# Mutating a nanobody against a Donghicola response regulatory domain-containing protein

Target, a response regulatory domain-containing protein from Donghicola: MTAINADDRSPSGKETVTLLVVEDDVVDQEIVKRSFKRADLAHPLVFANNGLEALKIMRGEKPDVSLQEPYMVLLDLNMPVMDGFEMLDEMRKDEKLQDKVVFVLSTSDDDRDVKRAYASGISGYIQKGNIAEGFSAATKMLSSYGDVVIFP

Starting nanobody, numbered sequentially: QVQLVESGGGSVQAGGSLRLSCAASGVTFGILGMGWFRQAPGKQREFVAAIQLFLDTTYYADSVKGRFTITRDNAKNTMYLQMDSLKPEDTAVYYCNAIQALGGGRSKRYWGQGTQVTVSS

The two are predicted to dock like this:
Amino acid sequence: MTAINADDRSPSGKETVTLLVVEDDVVDQEIVKRSFKRADLAHPLVFANNGLEALKIMRGEKPDVSLQEPYMVLLDLNMPVMDGFEMLDEMRKDEKLQDKVVFVLSTSDDDRDVKRAYASGISGYIQKGNIAEGFSAATKMLSSYGDVVIFP
Amino acid sequence: QVQLVESGGGSVQAGGSLRLSCAASGVTFGILGMGWFRQAPGKQREFVAAIQLFLDTTYYADSVKGRFTITRDNAKNTMYLQMDSLKPEDTAVYYCNAIQALGGGRSKRYWGQGTQVTVSS
Repeated sequence: MTAINADDRSPSGKETVTLLVVEDDVVDQEIVKRSFKRADLAHPLVFANNGLEALKIMRGEKPDVSLQEPYMVLLDLNMPVMDGFEMLDEMRKDEKLQDKVVFVLSTSDDDRDVKRAYASGISGYIQKGNIAEGFSAATKMLSSYGDVVIFP
Repeated sequence: QVQLVESGGGSVQAGGSLRLSCAASGVTFGILGMGWFRQAPGKQREFVAAIQLFLDTTYYADSVKGRFTITRDNAKNTMYLQMDSLKPEDTAVYYCNAIQALGGGRSKRYWGQGTQVTVSS
């Protein structure tokens, strides 16, 4: 029987966590899709083209896009409308969003971006050239510890 | 609940070394990463180093790269910060930090109480 436990809105242990992918570049969006398919990762993907759109989706303020709980965020920091750091800051101020798992995609491990991302409470950082390997490692760890487990 | 216990702080002369430890206890499954931040008097808390446990990768602030090394003990949820070639500018309270996945796409960040590092000229 599938049940949501009393202190967690997570679905049953057979569910896959949805990924909200915040990425402005259509080519990079396609790379994410293909990386997940190639790695045999069946997570549903919802795309946002910038930080502002992502926040609207997360807050239920964009009626043509459905974002089903549970979800995690995959965030490209380099975006023109609202950069990823501004989005992270807004999420951490929002009581409903402050505890969402966020993995950051970046083209480099530049200490400035890493420093700022960790200060903003990210859950992990994955280089774009290593998307499939990074996500496979992260999702295996998360699947082992609780993102897909129903508690009585 | 995750508890973080820091140790290894102290006073040392410039050019010296210290090794900080951060032991995680309690409900420690799902820890995605651990790291160190520091705060000098009158300044904002700043990032020092981090290790991602799911990829076993490390990151360092520019100001400590090449001098500090973050490592972990695979047998325990314990993280270390080896600090070599210490400078007076490294004087600060050092805070350990961990990020734990809670399930349902959520996580929680935990902080230690800090350990003082003082580097004299």

All structures and binding effects here were computed rather than measured, and may be mistaken.

## Q52K/Y59D

Predicted binding after Q52K/Y59D was far worse than that of the starting design, which remained the running best. In CDR2, Q52 had hydrogen-bonded to the target's Y118 and Y125 backbone, while Y59 lay against target D109, V114, Y118 and Y125. The variant found no reliable pose, plausibly because both charges landed on a largely aromatic patch.

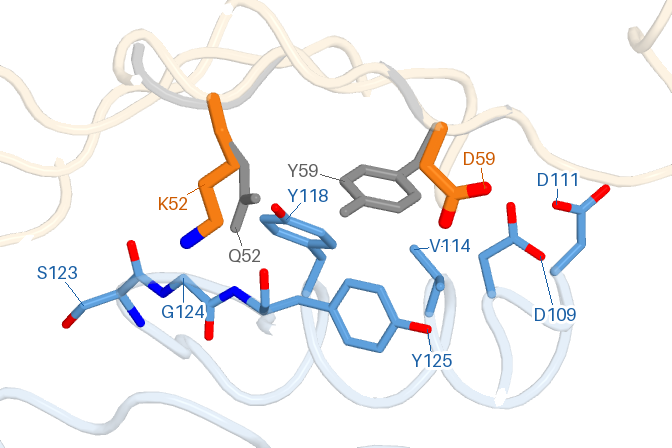
Q52K/Y59D overlaid on the earlier pose near target V114, Y118 and Y125, with old side chains gray, new ones orange and target residues blue. Only one of the repeated predictions is pictured each time, with dashes for its possible hydrogen bonds; the discussion ignores those that don't recur across predictions.

## F29S/S107A

The F29S/S107A variant looked like a better binder in the prediction and became the running best. CDR1 position 29 gave up most of its packing against target Y145, while CDR3 position 107 kept its backbone hydrogen bond to target D99. Neither original side chain seemed essential, but these contacts did not explain the gain.

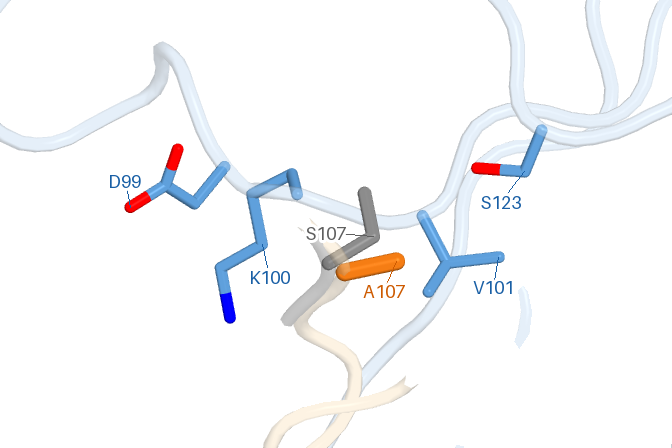
S107A beside target D99, K100 and V101.

## L55F/R106K

The L55F/R106K variant's modelled grip was looser than before, and it was dropped. In CDR2, L55 had rested on target G134; phenylalanine reached A137 and M141 instead, perhaps crowding the binder's L32 and F54, which both lost contacts. In CDR3, K106 still touched target D99 but lacked arginine's salt bridge.

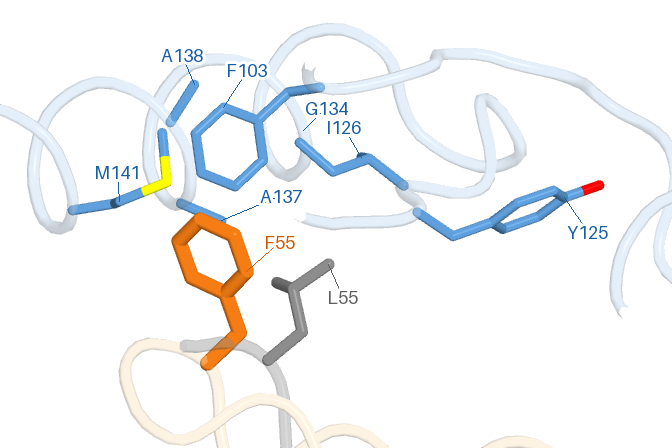
L55F near target G134, A137 and M141.

## L32S/F54M

Binding after L32S/F54M was predicted to be far worse than that of the running best, so the pair was discarded. CDR1's L32 had covered target M141 and L142, and F54 had nestled among target F103, G124, I126, A137, A138 and M141. No dependable pose emerged, probably because a small polar residue and a flexible chain filled this hydrophobic surface poorly.

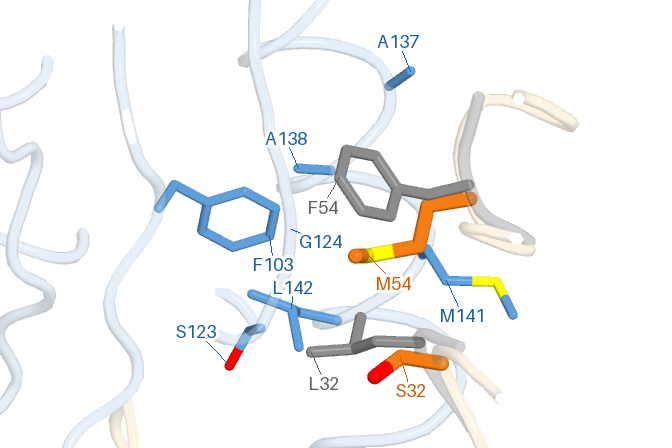
L32S/F54M near target F103, A138, M141 and L142.

## A50G/Y59K

A50G/Y59K looked like a much worse binder in the model and was set aside. Both CDR2 residues had pressed on target Y118, with Y59 also reaching V114 and Y125. Removing a methyl group and an aromatic ring may have stripped Y118 of its cover, though without a credible pose the new contacts were unknown.

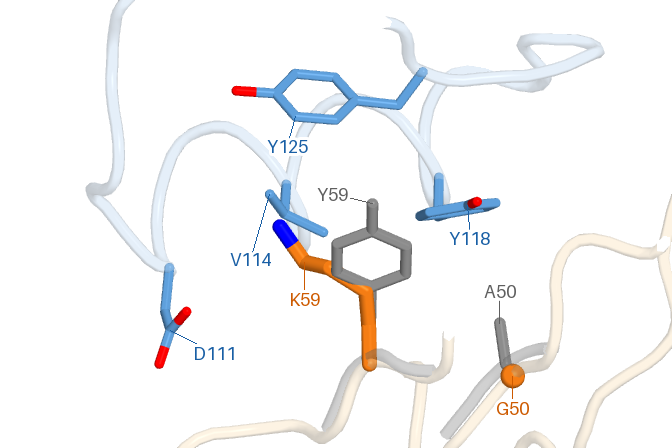
A50G/Y59K overlaid on the earlier pose near target V114, Y118 and Y125.

## G30P/Q52T

The G30P/Q52T variant's predicted grip was much looser, and the running best stood. G30 had only grazed target Y145, and the variant could not be placed with confidence. Proline may have strained CDR1, or threonine may have been too short for glutamine's hydrogen bonds to target Y118 and Y125.

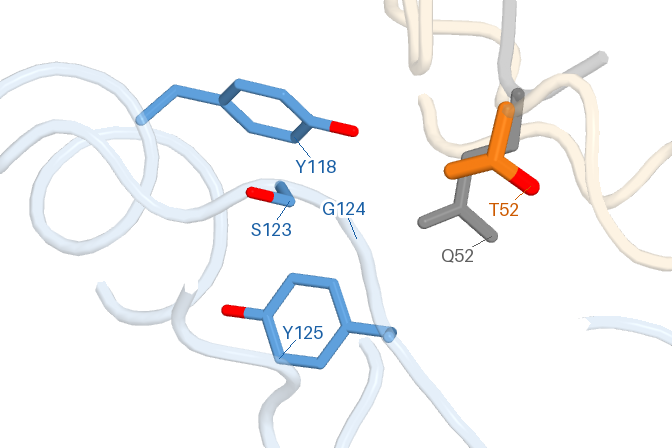
Q52T near target Y118, G124 and Y125.

## G103P/K108R

Computed binding after G103P/K108R was worse than that of the running best, and neither mutation was kept. In CDR3, P103 brushed target G146 where glycine had no steady contact, and R108 turned a glancing contact with target D99 into a salt bridge. Binder A101 gained packing on target L142, but Q52 lost its hydrogen bond to target Y118, which may have outweighed these additions.

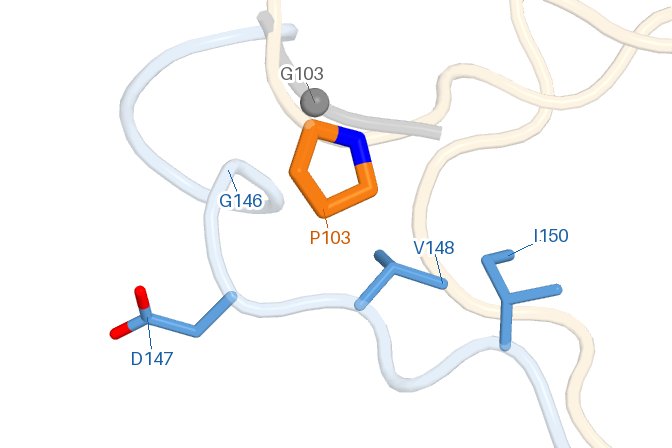
G103P near target G146, D147 and V148.

## R106H

The R106H variant was predicted to be neither a better nor a worse binder, so arginine stayed. Histidine lost the salt bridge to target D99, but still packed there and added packing and a hydrogen bond with target K100. The even trade suggested that the bridge was replaceable.

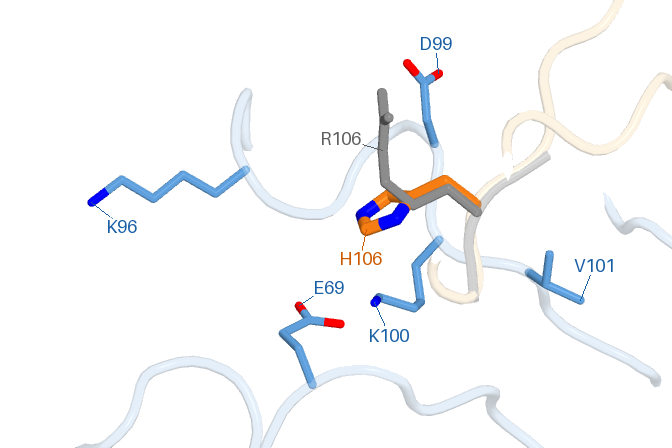
R106H beside target D99 and K100.

## L102F/G104L

The L102F/G104L variant's computed grip was tighter than before, making it the running best. CDR3 position 102 lay against target D99 with either side chain. G104 had merely skimmed the target, whereas leucine reached its E15, V17, P70, L142 and S143, and binder A101 gained contact with L142. This added nonpolar packing was a likely explanation, although neither mutation was tested alone. Binder R106 also ended up near the like charge of target K100.

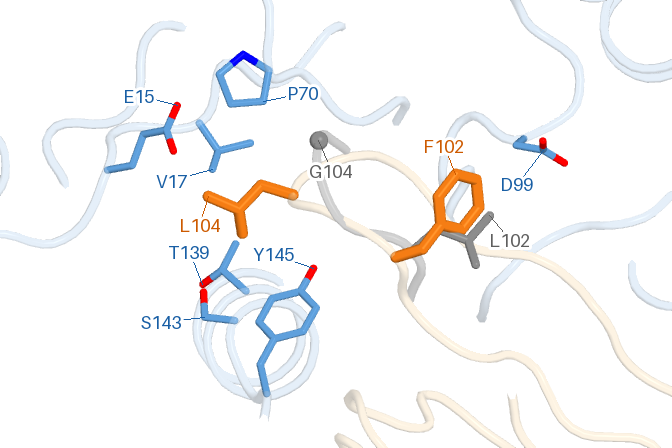
L102F/G104L near target V17, P70 and D99, with the old binder overlaid on the new pose.

## L32R

Predicted binding after L32R was far worse than that of the running best, and leucine was retained. L32 had sat on target M141 and L142, and with arginine there was no trustworthy pose. As a lone mutation, this was direct evidence that the hydrophobic site suited a long, charged side chain poorly.

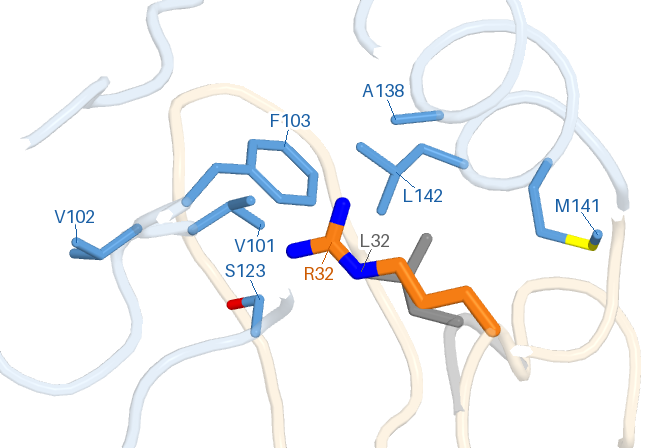
L32R overlaid on the earlier pose near target F103, M141 and L142.

## R106K

On its own, R106K looked like a better binder in the prediction and became the running best. By then R106 had no salt bridge: it touched target D99, hydrogen-bonded to the K96 backbone and sat close to positive K100. Lysine only brushed target D99, V101 and L142, while framework N74 gained a hydrogen bond to the target's P152 backbone. Though also positive, lysine may have eased the repulsion by keeping clear of K100. Its earlier loss had come alongside L55F and with a different CDR3.

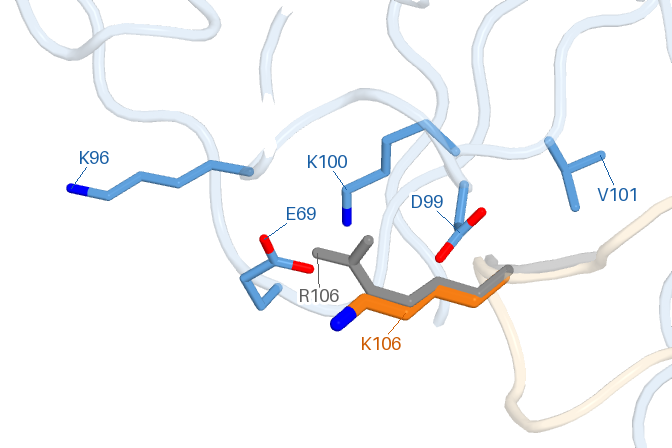
R106K near target K96, D99 and K100.

## T28Y/L32M

The T28Y/L32M variant's modelled grip was far looser, and it was not carried forward. In CDR1, T28 had made a backbone hydrogen bond to target G146, and L32 had fitted against target F103, A138, M141 and L142. No convincing pose remained. Methionine preserved hydrophobicity, so either leucine's branched shape mattered or the bulky tyrosine disturbed the loop.

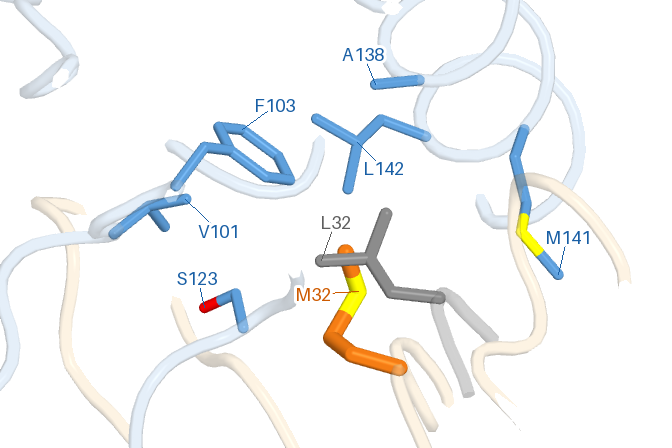
L32M near target F103, A138, M141 and L142.

## A50D/R109W

Binding after A50D/R109W was computed to be much worse than that of the running best, which was kept. A50 had touched target Y118, and CDR3's R109 had hydrogen-bonded to the target's I122 backbone. The variant had no reliable pose; burying a carboxylate against Y118 or replacing arginine with a rigid indole could each have been responsible.

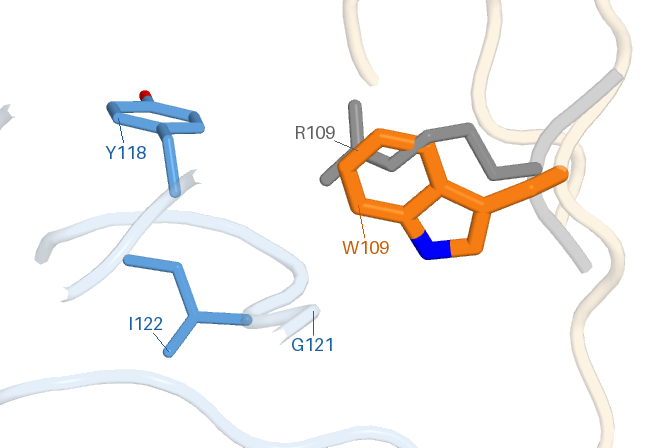
R109W overlaid on the earlier pose near target Y118, G121 and I122.

## Q52M/K108R

Q52M/K108R looked like a far worse binder in the model and was discarded. Q52 had packed on target G124 and Y125 and bonded to the Y125 backbone, while K108 had scarcely reached target D99. No pose was credible. Methionine's lack of a hydrogen-bonding amide was the likelier cause, since the earlier variant carrying R108 had kept a pose.

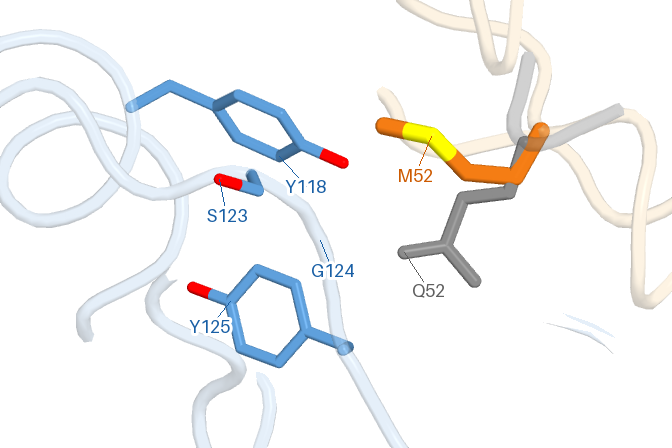
Q52M overlaid on the earlier pose near target Y118, G124 and Y125.

## G105A

The G105A variant's predicted grip was tighter than before, and it became the running best. This CDR3 position kept its backbone hydrogen bond to target V101 and added packing on target P70 and Y71, so the methyl group probably filled a small gap. The wider interface also shifted: binder V27, M34 and F37 gained contacts with target V148, I150 and A119, respectively, while binder L32 left target A138 and binder E46 lost a salt bridge to target K115.

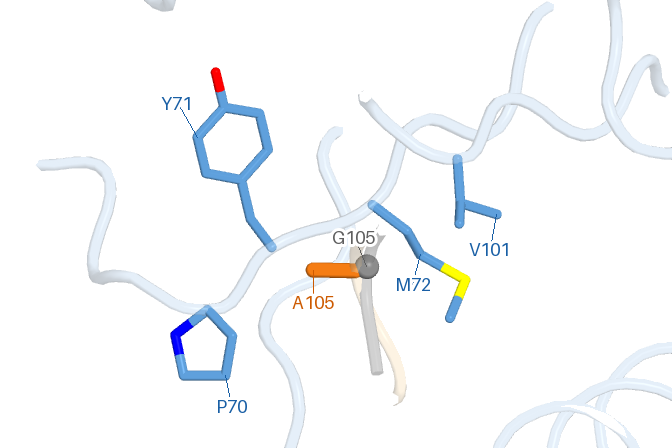
G105A beside target P70, Y71 and V101.

## The resulting design

The best design overall carried F29S/L102F/G104L/G105A/R106K/S107A and was predicted to bind far better than the start, with a confidently modelled interface.

Its sequence: QVQLVESGGGSVQAGGSLRLSCAASGVTSGILGMGWFRQAPGKQREFVAAIQLFLDTTYYADSVKGRFTITRDNAKNTMYLQMDSLKPEDTAVYYCNAIQAFGLAKAKRYWGQGTQVTVSS

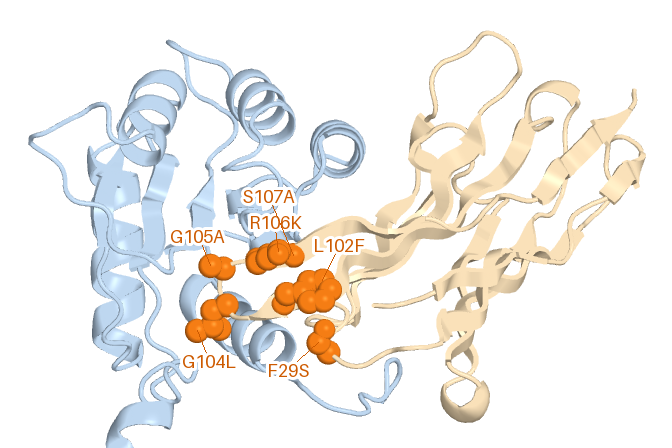
The whole final complex, with the target pale blue, the binder pale orange and side chains that differ from the start as orange spheres.

## What the predictions favored

The predictions favored preserving two clusters. Binder L32 and F54 supplied a branched aliphatic chain and an aromatic ring to the hydrophobic surface around target F103, M141 and L142. Binder A50, Q52 and Y59 surrounded target Y118 with a methyl group, a hydrogen-bonding amide and another ring. Every variant altering one of these five fared far worse, although only L32R was tested alone.

The room for improvement lay mostly in CDR3, where the models favored leucine at 104, introduced with F102, and alanine at 105, on the target surface around V17, P70 and Y71. Backbone hydrogen bonds from binder 105 and 107 to target V101 and D99 persisted through mutation. In the final model, CDR1 and nearby framework residues also held the target's tail from V148 to P152.

The predictions argued against putting charge into either cluster, shrinking its side chains or, more tentatively, adding bulk at binder 55. They gave little reason to chase salt bridges with target D99, and in the later CDR3 they preferred lysine to arginine at 106, near target K100.